# An antibody Fv against a helix-turn-helix regulator: changes across the interface

## The covered surface

The binder covers a patch formed by several helices and the C-terminal tail of the target. The helices present a hydrophobic strip bordered by charged and polar side chains, while the tail ends in two acidic residues. The target is a helix-turn-helix transcriptional regulator from Levilactobacillus brevis, a member of a family that typically acts by binding DNA. The binder is an antibody Fv, a paired VH and VL. Every structure and every outcome described here was computed, not measured.

Target sequence: MELAEIIGENLRVLMAISKIRVGELSTKSGISRNTITTLRKGKFKMIQTKSLQRLADCLNVTVAQLVTPFKEE

Starting design, VH and VL: VH: QVQLKQSGPGLVQPSQSLSITCTVSGFSETDYRIHWVRQSPGKGLEWLGVIRKSGKGIYNTPFTSRLSINKDNSKSQVFFKMNSLQSNDTAIYYCARFGRRGDEKRTYWGQGTLVTVSA VL: DILLTQSPVILSVSPGERVSFSCRASQSVFFRVHWYQQRTNGSPRLLIKYINLLADGIPSRFSGSGSGTDFTLSINSVESEDIADYYCQQGYSSPWTFGAGTKLELK

Predicted starting complex, target first:
């Protein structure tokens, strides 16, 4: 599983667990709604390290947790 | 729509082999992993292994020497075989499909196969 | 292997009461904890995925909470159809492991 897919899946699940929608996450993180939507799809080719840190902070996780792969593969 | 149906014997003599077939309908088995879980009075629910999309089986460590999981995609069947059964292998054996994607909130379980290993 | 310890072993409650099931992991499993219901003679049924996400078709009286190593399943008003065994399961680390279960019974 590629890193983008891992990040996208974790982002979708963490947003669901925390009940935070794209608009709210955009406001809190300073990342555009379009960028968050693209990241959630898990098909992007690059992401700024600053964006990873902002997402992790807003979701109350570490960057390491955000990139932790799904284990059942 | 999605169904996992199990077949196989219910009574097994000590040291014999157990074979269970899990027939999958309602989705392509090649796109999903099929897991095996057993439930016994002594150890409760116990994960046994999984067959991957590639056809590779991954087994829980205590079972690696006597368990094999295989599949036939043309028949939508997954085959569970465990050798050298003893009385403590008496359990209900399930095949199951767990959601692979993080937002998938369904699981599918076979009806279970009660396996009794006579003492 | 990650040990999941469920408590209590048996819960006896009256219909309409709130009940909670405890699951404690021997190490952090992040958000990868799931809850299953098993009625007598039935296969396990997913109730909650990822701590607190209700599975498809599960009534809203079921809820989950927790983080890291401590997780709780709750039923806010127990109904007679809720008589079952309840299991937590971790999907964080191989091998996947289950708790020993909590039996819910009505007084």

The prefixes H: and L: mark residues of the binder's heavy and light chains; residues without a prefix belong to the target. Numbering is sequential along each chain, not a standard antibody scheme.

In the starting model, the light chain covered the helices. L:Phe31 packed against Val13, Leu14 and Ile17, L:Tyr50 against Val13 and Ile17, and L:Leu53 against Ala16 and Ile17. L:Phe30 lay on Gln65. L:Asn52 hydrogen-bonded to the backbone of Ile17, and L:Arg32 hydrogen-bonded to Asn10 and packed on Phe70. The heavy chain worked mostly through charge: H:Arg52 and H:Arg100 engaged Glu73, and H:Asp103 formed a salt bridge with Arg12.

## CDR-H1 at the tail and CDR-L2 on the helix

Round 1 scored the H:H35R change in CDR-H1; the predicted verdict was inconsequential. H:His35 had only grazed Glu72. H:Arg35 hydrogen-bonded to the backbone of Glu72 and Glu73 and packed on Glu73, but H:Arg100 and L:Trp96 lost their packing on the tail. The new contacts may simply have offset the lost ones. The starting design remained the running best.

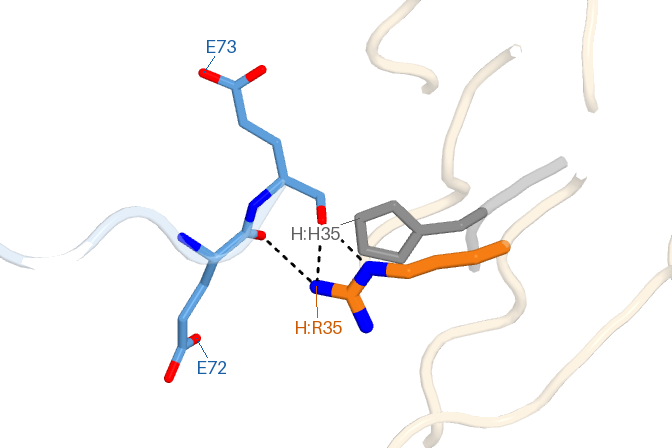
Close-up of H:H35R, old side chain gray and new one orange, with target residues Glu72 and Glu73 in blue. Dashes in these pictures mark polar contacts in a single prediction; the text follows the consensus of the predictions, so the two can differ.

Round 2 introduced H:D103Y, L:L53W and L:G91Q together, and the result was a large predicted decline in binding. The changes removed the H:Asp103 partner of Arg12, replaced the L:Leu53 side chain on Ala16 and Ile17, and put a larger polar residue at L:91, which had made no lasting contact. None of the three new side chains was placed reliably, so the model cannot show which one did the harm. The changes were not kept.

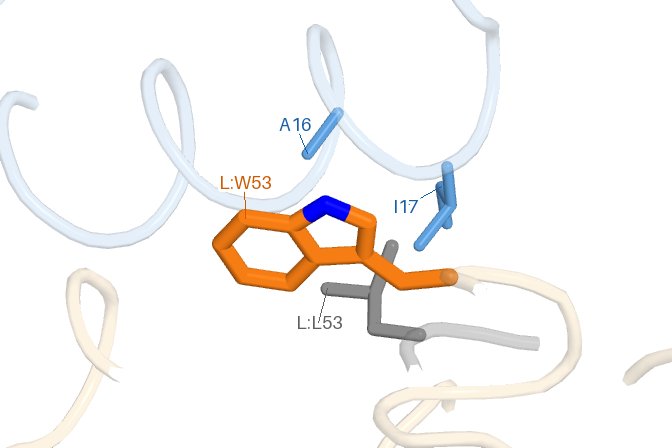
Close-up of L:L53W, with target residues Ala16 and Ile17.

With L:L53E, tried alone in round 3, the binder likely ranked far below the running best. L:Leu53 had packed on Ala16 and Ile17, two hydrophobic residues. The position of L:Glu53 was uncertain, so its new contacts cannot be read, but a negative charge is a poor substitute for leucine on a greasy surface, which probably contributed. The leucine stayed.

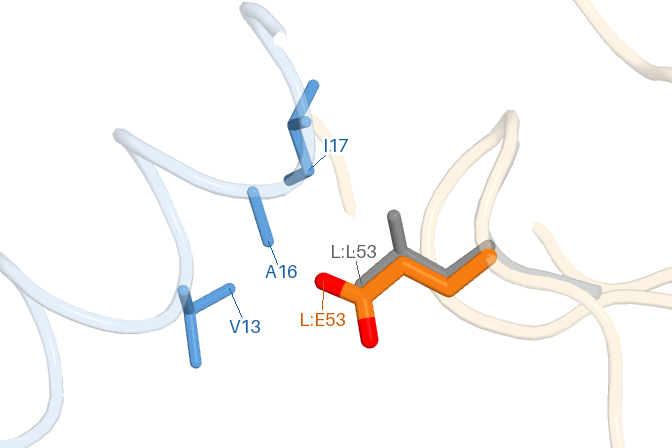
Close-up of L:L53E, with target residues Val13, Ala16 and Ile17.

## CDR-H3 and the center of CDR-L2

Round 4 tested H:R100T in CDR-H3, and its consequence for complex formation was predicted to be no real difference. H:Arg100 had packed on Glu73 and formed a salt bridge with it; H:Thr100, shorter and uncharged, held no lasting contact. H:Arg52 gained packing on Glu73, which may have compensated. The running best was unchanged.

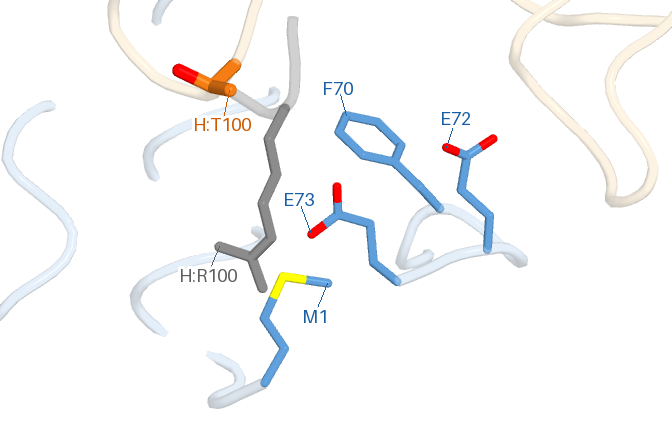
Close-up of H:R100T, with target residues Met1, Phe70, Glu72 and Glu73.

Round 5 put L:Y50W into CDR-L2, and the interface was likely worse than that of the running best. L:Tyr50 had packed on Val13 and Ile17. Tryptophan is also aromatic but bulkier, so size may have been the difficulty; its modelled placement was too uncertain to confirm this. The tyrosine was retained.

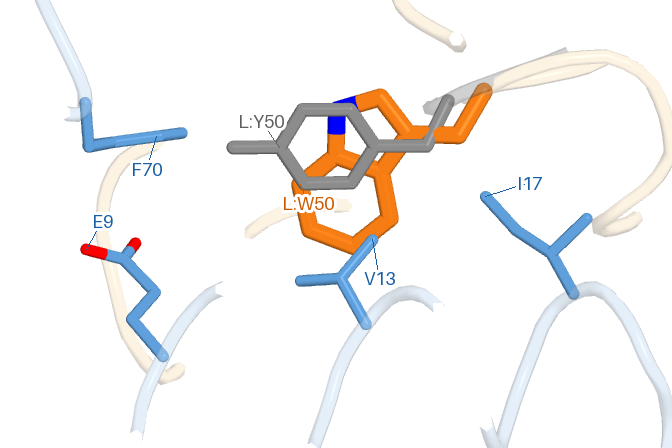
Close-up of L:Y50W, with target residues Glu9, Val13, Ile17 and Phe70.

Round 6 scored H:D103E; the predicted verdict was inconsequential. H:Asp103 had formed a salt bridge with Arg12, whereas H:Glu103, with the same charge on a longer side chain, only skimmed Arg12 and Val13. Elsewhere, L:Phe31 gained packing on Phe70 and H:Arg100 lost its packing on Glu73. The salt bridge from this position therefore appears not to have been decisive in that design. The change was not carried forward.

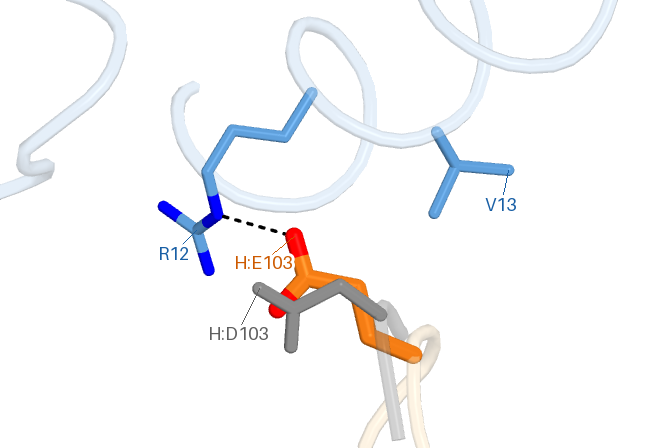
Close-up of H:D103E, with target residues Arg12 and Val13.

Round 7 returned to CDR-L2 with L:Y50R, and what followed was a large predicted decline in binding. Arginine took the place of the tyrosine that had packed on Val13 and Ile17, and its pose was again uncertain. The likely reason is that a flexible, charged side chain cannot replace an aromatic ring beside two hydrophobic residues. L:Tyr50 stayed.

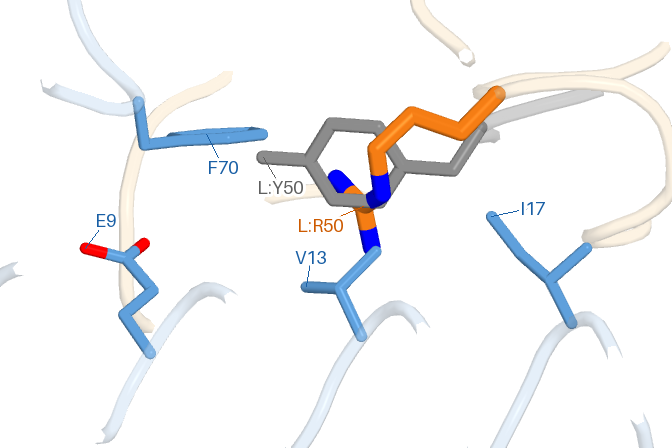
Close-up of L:Y50R, with target residues Glu9, Val13, Ile17 and Phe70.

With H:G102D in CDR-H3, round 8, the binder likely ranked above the running best. H:Gly102 has no side chain and had made only slight contact with Glu9 and Val13. H:Asp102 packed on Glu9, Arg12 and Val13 and formed a salt bridge with Arg12. It also sat near the like-charged Glu9, and H:Arg100 lost its packing on Glu73. The attraction to Arg12 probably outweighed these costs. This design became the new running best, and later rounds were built on it.

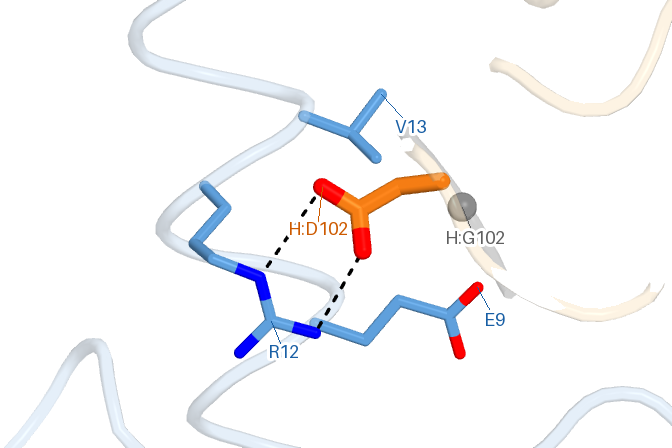
Close-up of H:G102D, with target residues Glu9, Arg12 and Val13.

## CDR-L1 on the helices, with the tail alongside

Round 9 combined H:R33K, H:V50M and L:F31N, and the consequence for complex formation was predicted to be a large loss. Before the changes, H:Arg33 packed on Glu73, H:Val50 made no lasting contact, and L:Phe31 packed on Asn10, Val13, Leu14 and Ile17. None of the replacements had a dependable pose. Losing the phenylalanine ring from a largely hydrophobic site is a plausible cause, but the three changes were never separated. The running best stood.

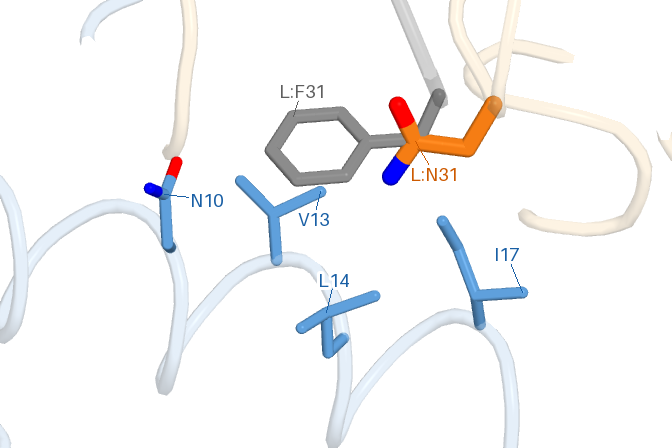
Close-up of L:F31N, with target residues Asn10, Val13, Leu14 and Ile17.

Round 10 tried L:F30W, and the interface was likely worse than that of the running best. L:Phe30 had packed on Leu14, Val61 and Gln65. L:Trp30 kept Leu14 and Gln65, gained Asn10 and lost Val61, while H:Arg33 lost its packing on Glu73. The larger ring system may fit this site less well, since aromatic character alone did not preserve the predicted binding. The phenylalanine was kept.

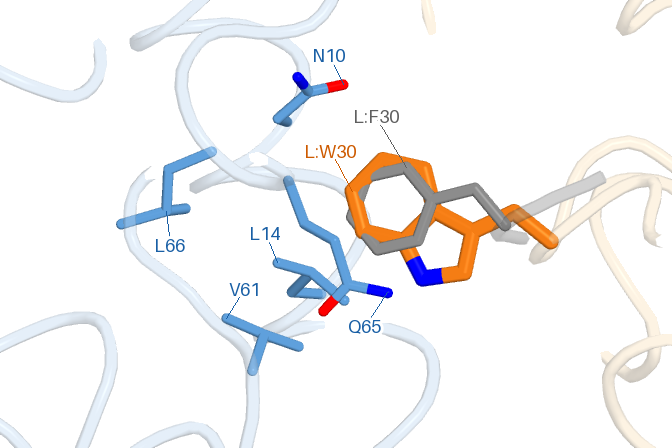
Close-up of L:F30W, with target residues Asn10, Leu14, Val61, Gln65 and Leu66.

Round 11 scored L:S94R in CDR-L3; the predicted verdict was inconsequential. L:Ser94 had only brushed Lys71. L:Arg94 packed on Lys71 and Glu73 and hydrogen-bonded to the backbone of Glu72 and Glu73, and H:Arg33 gained a salt bridge with Glu73. Proximity to the positively charged Lys71 may have offset part of the benefit, though the contacts do not settle the matter. The serine stayed for the time being.

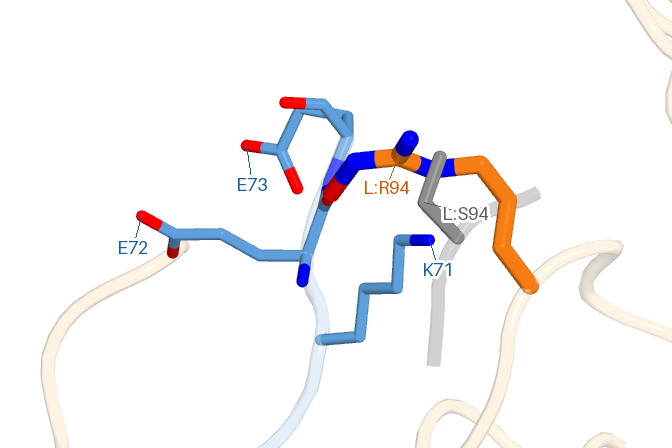
Close-up of L:S94R, with target residues Lys71, Glu72 and Glu73.

Round 12 introduced L:F30S, and the outcome was a large predicted decline in binding. The phenylalanine's packing on Leu14, Val61 and Gln65 shrank to a faint contact with Gln65, and the neighboring L:Phe31 lost its packing on Asn10. Serine is probably too small and polar to fill the space left by the ring. The running best did not change.

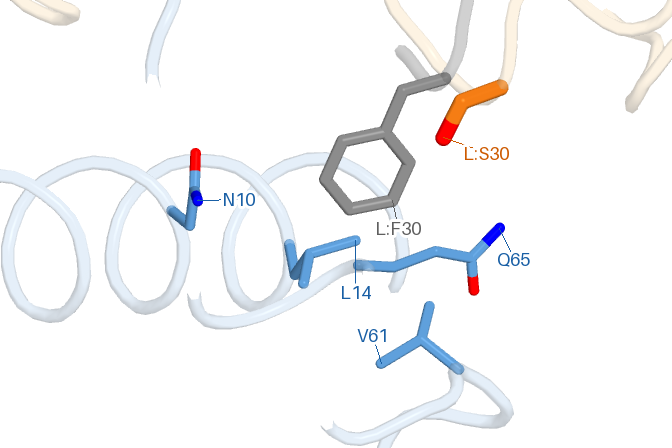
Close-up of L:F30S, with target residues Asn10, Leu14, Val61 and Gln65.

## CDR-L3 and the acidic tail

With H:H35R, L:S94R and L:P95I made together in round 13, the binder likely ranked alongside the running best. Neither the old nor the new residue at H:35 or L:95 held a lasting contact. At L:94, serine had skimmed Lys71, and arginine only skimmed Lys71 and Glu72. With so little gained at the tail, a flat result is unsurprising. The set was not carried forward.

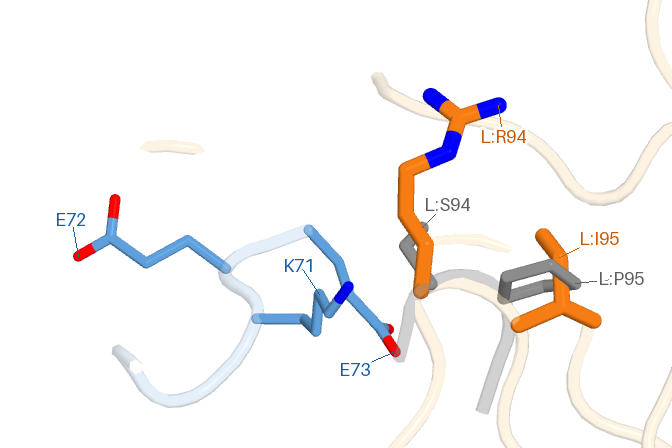
Close-up of L:S94R and L:P95I, with target residues Lys71, Glu72 and Glu73.

Round 14 tested L:W96T, and its consequence for complex formation was predicted to be a gain. In the running best, L:Trp96 no longer made a lasting contact with the target. With threonine there, the backbone of L:Thr96 hydrogen-bonded to Glu73. The smaller side chain may have let the loop and tail come closer, although that is only an inference. L:W96T was carried forward alongside H:G102D.

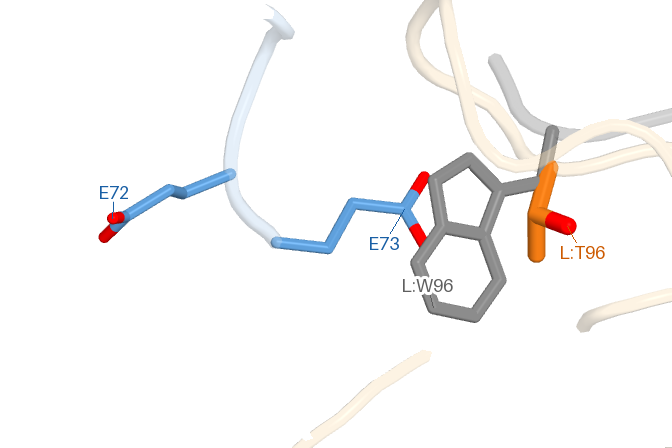
Close-up of L:W96T, with target residues Glu72 and Glu73.

Round 15 made H:H35R, L:S94R and L:P95I together again, now on the design containing L:Thr96, and the interface was likely better than that of the running best. H:Arg35 hydrogen-bonded to the backbone of Glu73, which H:His35 had only grazed. L:Ser94 had hydrogen-bonded to Glu73; L:Arg94 packed on it, formed a salt bridge with it and shared a backbone-to-backbone hydrogen bond. L:Ile95 lost the slight contact of L:Pro95. H:Ile58 gained packing on Glu73, L:Tyr50 on Ile17 and L:Thr96 on Glu72. More positive charge around an acidic tail probably helped, but the three changes cannot be credited separately. All three were adopted.

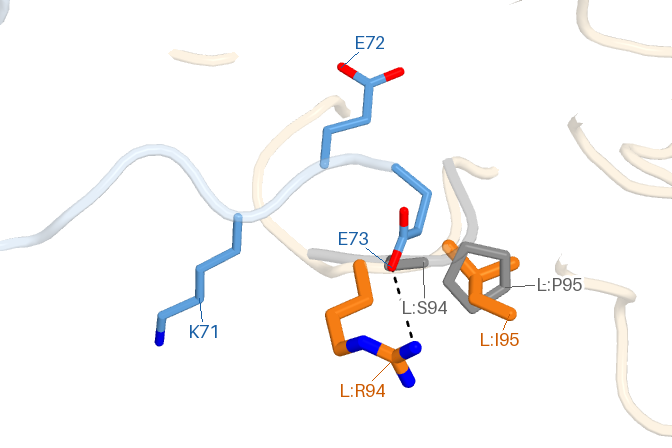
Close-up of L:S94R and L:P95I, with target residues Lys71, Glu72 and Glu73.

## The final design

The design from round 15 was the best overall and was predicted to rank far above the starting design. It carries H:H35R, H:G102D, L:S94R, L:P95I and L:W96T.

Final design, VH and VL: VH: QVQLKQSGPGLVQPSQSLSITCTVSGFSETDYRIRWVRQSPGKGLEWLGVIRKSGKGIYNTPFTSRLSINKDNSKSQVFFKMNSLQSNDTAIYYCARFGRRDDEKRTYWGQGTLVTVSA VL: DILLTQSPVILSVSPGERVSFSCRASQSVFFRVHWYQQRTNGSPRLLIKYINLLADGIPSRFSGSGSGTDFTLSINSVESEDIADYYCQQGYSRITTFGAGTKLELK

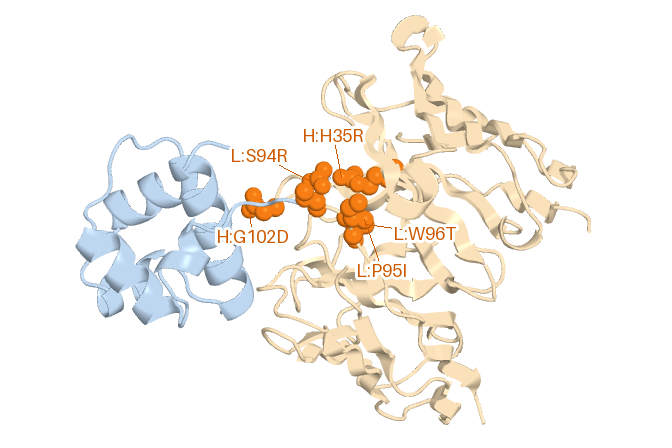
The whole final complex, target pale blue and binder pale orange, with the side chains that differ from the start shown as orange spheres.

## What this target wants from a binder

On the helices, the predictions favor fitted hydrophobic contact from the light chain. L:Phe30 is best left as phenylalanine: tryptophan was predicted to be worse and serine far worse. L:Tyr50 likewise outranked both tryptophan and arginine. Leucine suits L:53, where glutamate was strongly disfavored; tryptophan there was tried only in a failing combination. L:Phe31 covers much of the same strip, but the case against asparagine rests on a combined round. Charge or lost bulk on this strip is best avoided, and so is the assumption that a larger aromatic will fit.

Near Arg12, an acidic side chain at H:102 is favored, even with Glu9 close by. The acid at H:103 seems more negotiable, since glutamate was predicted to match aspartate despite losing the salt bridge.

At the tail, Glu72 and Glu73 call for positive side chains and hydrogen bonds to the backbone. In the final model, H:Arg33, H:Arg52 and L:Arg94 all form salt bridges with Glu73, while H:Arg35 and H:Arg100 hydrogen-bond to the tail's backbone. No single arginine should be assumed to help, however: H:H35R and L:S94R were each neutral alone, and H:R100T cost nothing noticeable in the starting design. Threonine is favored over tryptophan at L:96, and the three-change set that was neutral before that substitution was predicted to help after it. Changes at the tail are therefore worth testing again whenever the surrounding loop changes.